Scientist: The target is an RNase H family protein from Solanum, possibly just one domain of it: MEVMKNFTESQDKRIGSSIEKMGDRDRSDVRGQVYSILESPVFELYTTEQRIKAAMILCKDDKKMELFLRMGEHDRQTMMWMAVHDKL

The starting nanobody, numbered sequentially along its chain, is: QVQLQESGGGLVQAGGSLRLSCAASGNTGRIEIMGWYRQAPGKEREFVASITRDGSTNYADSVKGRFTISRDNAKNTVYLQMNSLKPEDTAVYYCAVIILSLDGGPSVSRYWGQGTQVTVSS

The predicted pose of the binder on its target:
Amino acid sequence: MEVMKNFTESQDKRIGSSIEKMGDRDRSDVRGQVYSILESPVFELYTTEQRIKAAMILCKDDKKMELFLRMGEHDRQTMMWMAVHDKL
Amino acid sequence: QVQLQESGGGLVQAGGSLRLSCAASGNTGRIEIMGWYRQAPGKEREFVASITRDGSTNYADSVKGRFTISRDNAKNTVYLQMNSLKPEDTAVYYCAVIILSLDGGPSVSRYWGQGTQVTVSS
């Protein structure tokens, strides 16, 4: 539905509701996407321990996962550093 | 702007050793991670080794036990000691760094060097 709208004040609320309605399989697919990005060349300089820590922090919070997936590559680099250093 | 200068590449016989260096200069901020990648002709670039600011290291399985990464934080320089070299180690070796800037909040960027050739002959 295109008019999932109204917009705006509702849009933040609707995003939250959409996340809450995600089933276990859809959430697993989103976690798979997060893991795939963390294993990309962009993050290969991080240690395996650091990548796992970031994955655990990002994947336990549906809103953080969604934000990470929406970000461009530059902002993802900063969010990765913040996850590794307990700044999220 | 950040510049990375690799040195130490060259031609060596199998079983030999080389030591690569990479110095970071310019507006470097805080260098969180330094490391090395390599790319052989016709192959994808692969991770070799990295070292964090506090000294934690990570190595590709293919180089464990033969390569040692270290860094000198005062000189903003990373080193790769490569021992027991094999023809399969022939590649262009690229230095890479992850830099934290705090101007206007945290911002993290990755920079690459131009690479240095390592050739290991039989």
């Amino acid at each position: 539905m295109e008019v999932m709208k109204n917009f705006t004040e509702s849009q933040d609320k609707r995003i939250g509701s959409s996340i809450e309605k995600m089933g276990d399989r859809d959430r697993s697919d989103v976690r798979g996407q997060v893991y795939s990005i963390l294993e990309s060349p962009v993050f290969e300089l991080y240690t395996t321990e650091q990548r796992i820590k970031a994955a655990m922090i990002l994947c336990k919070d549906d809103k953080k996962m969604e934000l990470f997936l929406r970000m461009g590559e530059h902002d993802r680099q900063t969010m990765m550093w913040m996850a590794v250093h307990d700044k999220l | 702007q950040v510049q990375l200068q690799e040195s130490g590449g060259g031609l060596v016989q199998a079983g030999g050793s080389l030591r690569l260096s990479c110095a970071a200069s310019g507006n470097t901020g805080r260098i969180e991670i330094m490391g090395w990648y390599r790319q052989a002709p016709g192959k994808e670039r692969e991770f070799v080794a990295s070292i964090t600011r506090d000294g934690s290291t990570n190595y590709a399985d293919s180089v464990k036990g033969r390569f040692t990464i270290s860094r000198d934080n005062a000189k903003n320089t990373v080193y790769l000691q490569m021992n027991s070299l094999k023809p399969e180690d022939t590649a262009v070796y690229y230095c890479a760094v992850i830099i934290l800037s705090l101007d206007g909040g945290p911002s993290v960027s990755r920079y690459w060097g131009q690479g240095t050739q390592v050739t290991v002959s039989s």

All structures and outcomes here are computed, not measured.

Take the binder's Ser101→Asn, in CDR3, where serine makes no steady target contact. Is it a help, a hindrance, or neither?

Colleague: Neither, in the predictions. Asparagine finds no lasting partner either, so the parent, our best design so far, stays.

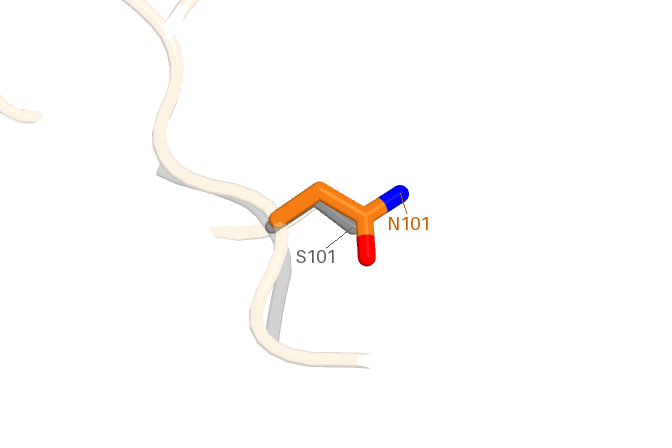
Ser101→Asn, with no target residue near enough to draw; close-ups show old side chains gray, new ones orange and target residues blue. These views use one predicted model apiece and draw its polar contacts as dashes; only those that persist from model to model count as bonds in the text.

Scientist: Ile98 in CDR3 packs against the target's Leu45 and Tyr46. What is the net effect of Ile98→Ser?

Colleague: A large predicted loss, with no reliable binding pose. Small, polar serine probably cannot cover that hydrophobic pair.

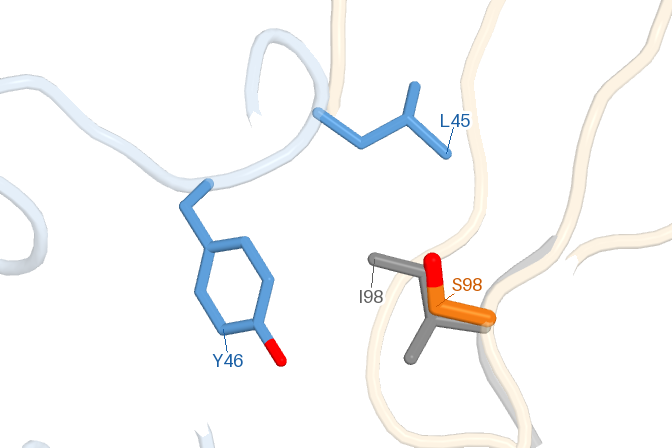
Ile98→Ser laid onto the parent's pose, with target Leu45 and Tyr46.

Scientist: Arg30 in CDR1 only grazes the target's Trp81. Is binding worse or better with Arg30→His?

Colleague: Predicted to be worse, and the pose becomes uncertain. So faint a contact doesn't explain that.

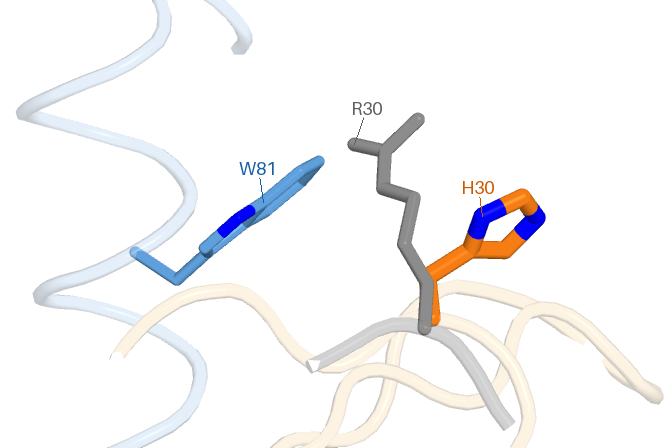
Arg30→His with target Trp81.

Scientist: At the same spot, I claim Arg30→Trp binds about as well as the parent. True or false?

Colleague: False; predicted binding is far worse, again without a dependable pose. Both rings fall short, so arginine's charge or flexibility may matter. It stays.

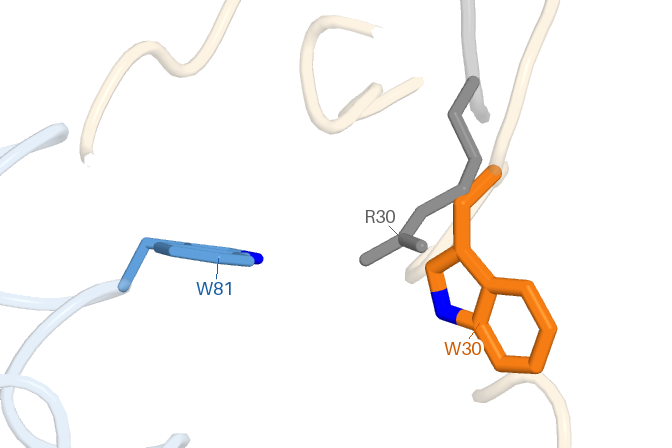
Arg30→Trp with target Trp81.

Scientist: Glu32 in CDR1 hydrogen-bonds to the target's Trp81 and packs against it. Your verdict on Glu32→Ile?

Colleague: A major hindrance in the predictions, leaving the binder's placement unresolved. Isoleucine's side chain cannot accept a hydrogen bond, which likely contributes.

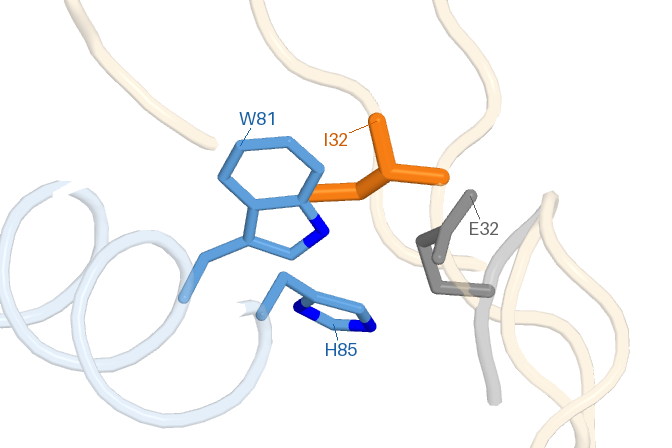
Glu32→Ile with target Trp81 and His85.

Scientist: Thr52 in CDR2 just brushes the target's Thr47 and Gln50. What does Thr52→Gln do overall?

Colleague: It brings a predicted gain in binding. Gln52 hydrogen-bonds to Gln50, probably because its longer side chain spans the gap. The binder's Ala96 loses contact with target Leu45, but this design becomes the parent.

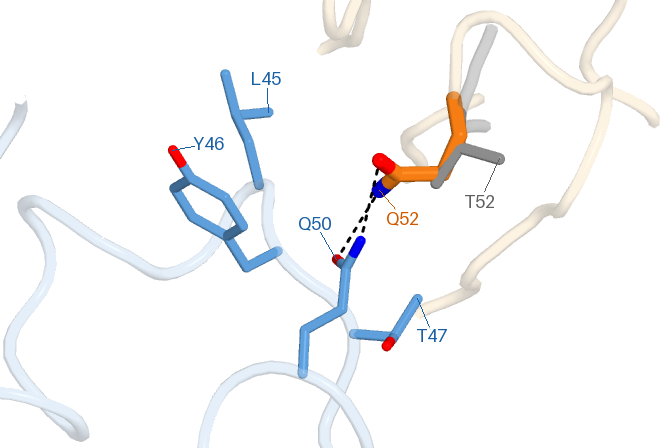
Thr52→Gln with target Leu45, Tyr46, Thr47 and Gln50.

Scientist: Val108 in CDR3 sits against the target's Gln77, Thr78 and Trp81, and its backbone hydrogen-bonds to Thr78. Worse or better with Val108→Tyr?

Colleague: Much worse, as modelled, and no trustworthy pose emerges. The ring is probably too bulky for that space against the helix.

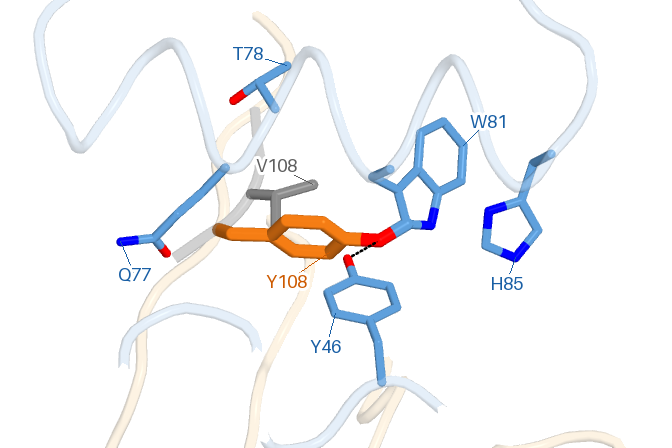
Val108→Tyr with target Tyr46, Gln77, Thr78, Trp81 and His85.

Scientist: Ile33 in CDR1 rests on the target's Leu45 and Tyr46. Ile33→Leu leaves binding about equal: true or false?

Colleague: False; it is predicted to bind worse. Leucine touches the same two residues, so the contacts don't explain it. Its different branching may fit less snugly.

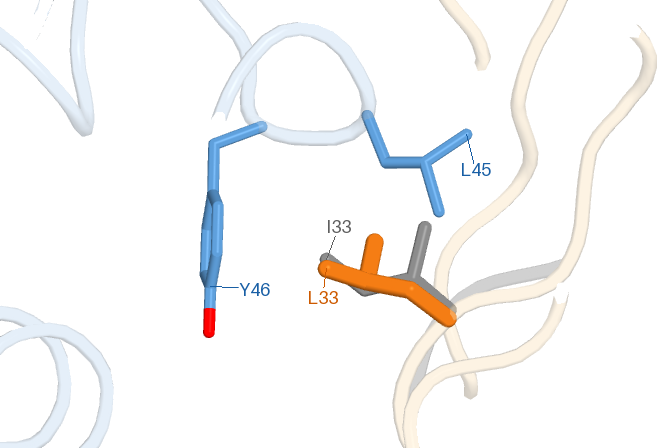
Ile33→Leu with target Leu45 and Tyr46.

Scientist: Pro106 in CDR3 leans on the target's Met82. Does Pro106→Ile help, hinder, or neither?

Colleague: It helps predicted binding. Isoleucine keeps Met82 and also reaches the target's Trp81 and Lys87, plausibly burying more nonpolar surface. This is the new parent, with Gln52 and Ile106.

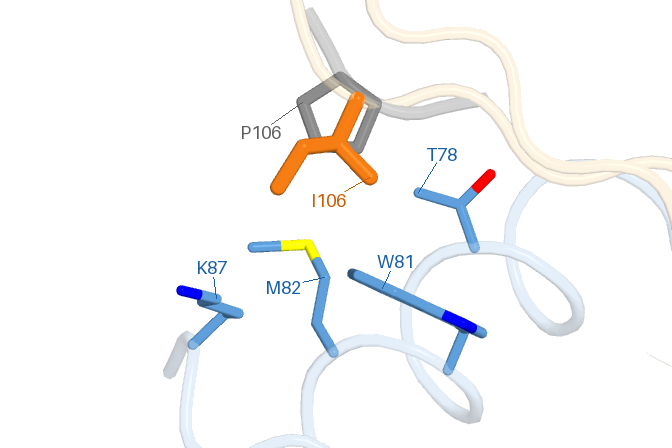
Pro106→Ile with target Thr78, Trp81, Met82 and Lys87.

Scientist: Back to the binder's Glu32, which both bonds to and packs on target Trp81. What is the net effect of Glu32→Asp?

Colleague: A predicted loss. Aspartate keeps the hydrogen bond but, one carbon shorter, loses the packing. Together with isoleucine's result, that suggests the position needs both reach and a polar tip.

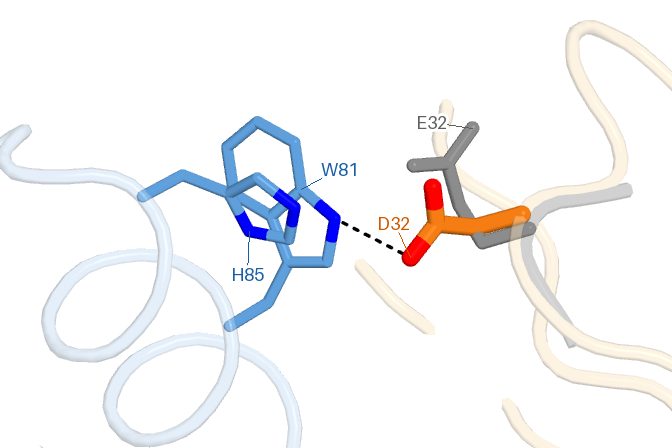
Glu32→Asp with target Trp81 and His85.

Scientist: Is binding worse or better with Val108→Leu, replacing the valine that meets target Gln77, Thr78 and Trp81?

Colleague: Far worse, by prediction. Leucine still touches Thr78 and Trp81, but the Gln77 contact and the backbone hydrogen bond disappear. As with tyrosine, extra bulk probably keeps the loop from seating closely.

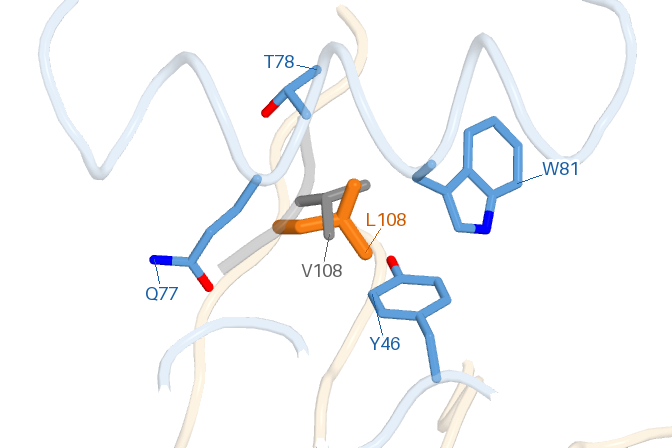
Val108→Leu with target Tyr46, Gln77, Thr78 and Trp81.

Scientist: Suppose I say Ile33→Val, over the target's Leu45 and Tyr46, matches the parent. True?

Colleague: False; computed binding falls sharply, and the pose is in doubt. Valine keeps the branching and leucine the size, yet both lose, so the fit seems to require both features.

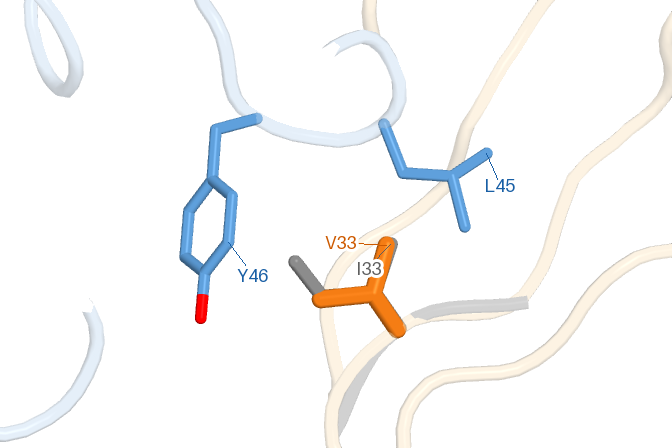
Ile33→Val with target Leu45 and Tyr46.

Scientist: Val97 in CDR3 hardly reaches the target's Leu45. Your verdict on Val97→Tyr?

Colleague: No real predicted change. Tyrosine is just as marginal to Leu45, though the binder's Ile98 loses contact with target Tyr46. The side chain probably points away from the interface. We keep valine.

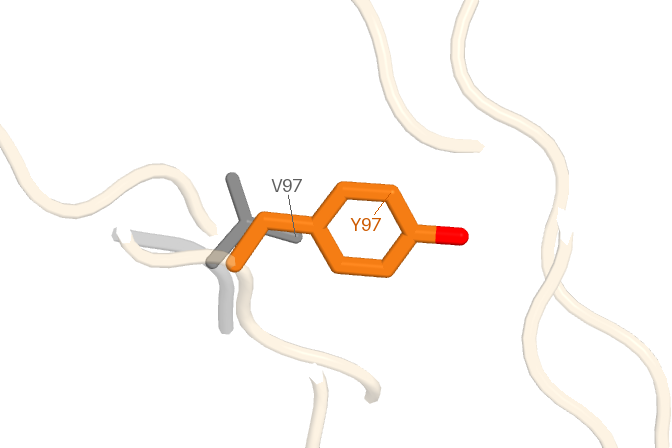
Val97→Tyr, with no target residue near enough to draw.

Scientist: Arg110 in CDR3 hydrogen-bonds to the backbone of the target's Pro41 and Val42, and packs on Val42. What is the net effect of Arg110→Leu?

Colleague: A predicted gain. Those bonds go, but leucine packs on the target's Val42 and Gln77. In the binder, Tyr37 gains packing on target Pro41, and Asn58 gains a hydrogen bond to target Glu44's backbone. A compact nonpolar side chain may let the surfaces settle together. Leu110 joins the parent.

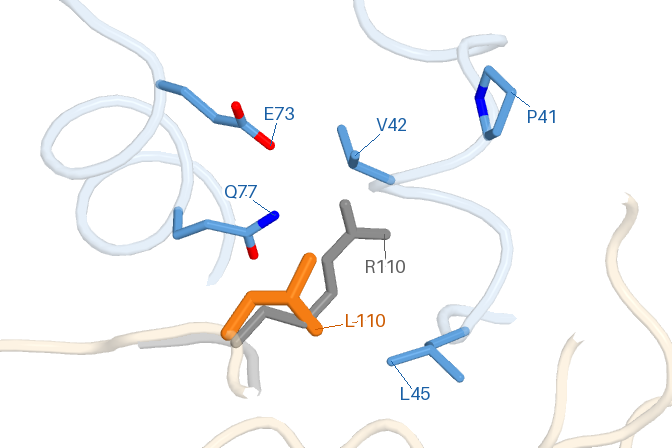
Arg110→Leu with target Pro41, Val42, Leu45, Glu73 and Gln77.

Scientist: With that leucine against Val42 and Gln77, is Leu110→His worse or better?

Colleague: Worse, the predictions say. Histidine keeps both contacts, and its backbone hydrogen-bonds to Gln77. But the binder's Tyr37 shifts from target Pro41 to Glu44, and Asn58 loses its new bond. Like arginine, histidine may be too polar here, so leucine stays.

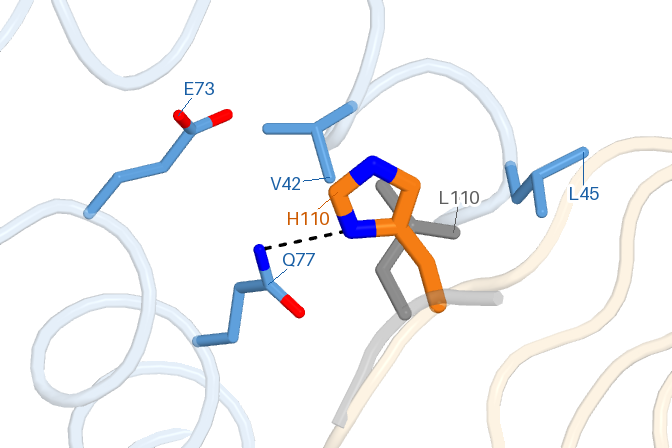
Leu110→His with target Val42, Leu45, Glu73 and Gln77.

Scientist: The binder's Ile106 touches the target's Trp81, Met82 and Lys87. I claim Ile106→Leu binds about equally. True or false?

Colleague: True, as predicted. Leucine drops Lys87 but holds Trp81 and Met82, suggesting those two matter more. The parent keeps isoleucine.

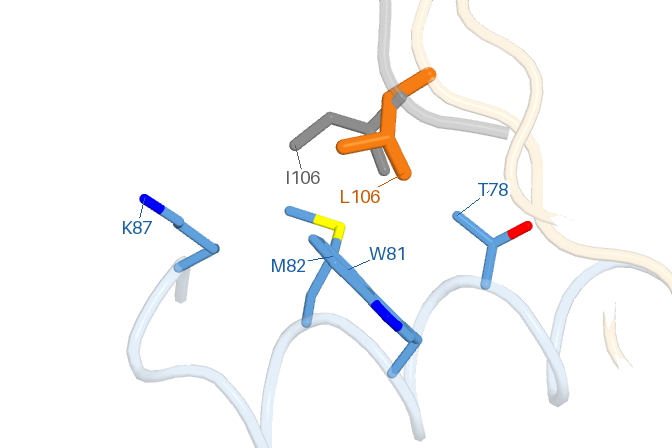
Ile106→Leu with target Thr78, Trp81, Met82 and Lys87.

Scientist: Gly35 in CDR1 scarcely contacts the target's Leu45. Is Gly35→Ala a help, a hindrance, or neither?

Colleague: Neither, for predicted binding. The added methyl packs on Leu45 while the binder's Tyr37 stops doing so, perhaps an even trade. Glycine stays.

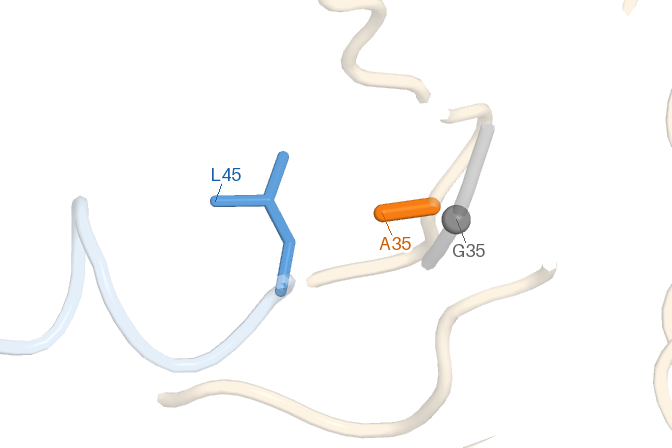
Gly35→Ala with target Leu45.

Scientist: Which design is best overall?

Colleague: The one carrying Thr52→Gln/Pro106→Ile/Arg110→Leu. It is predicted to bind far better than the starting nanobody, with a confidently modelled interface.

Its sequence is: QVQLQESGGGLVQAGGSLRLSCAASGNTGRIEIMGWYRQAPGKEREFVASIQRDGSTNYADSVKGRFTISRDNAKNTVYLQMNSLKPEDTAVYYCAVIILSLDGGISVSLYWGQGTQVTVSS

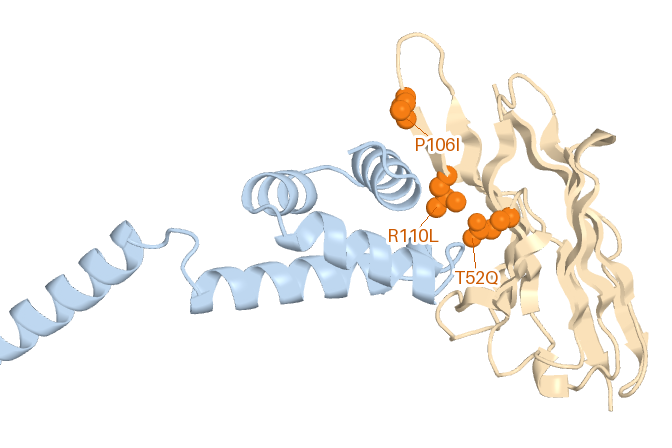
The final complex, with the target pale blue, the binder pale orange and the substituted side chains as orange spheres.

Scientist: So what does this target want from a binder?

Colleague: The predictions favor close-fitting cover of two patches. The target's Leu45 and Tyr46 are met by the binder's Ile33 and Ile98, with framework Tyr37 and Phe47 also on Leu45. The target helix around Trp81 takes Leu100, a compact Val108, isoleucine or leucine at 106, and Glu32 for both packing and a hydrogen bond. Between the patches, leucine at 110 suits target Val42 and Gln77.

Polar contacts complete the interface: the binder's Gln52 reaches target Gln50, while Tyr37, Ser50 and Asn58 bond to the target's backbone, although those three were never varied.

The predictions argue against enlarging the binder's Val108, reshaping Ile33, making 98 small and polar, shortening Glu32 or removing its polar tip, replacing Arg30 with a ring, and using arginine or histidine at 110. The substitutions tried at 35, 97 and 101 make little predicted difference.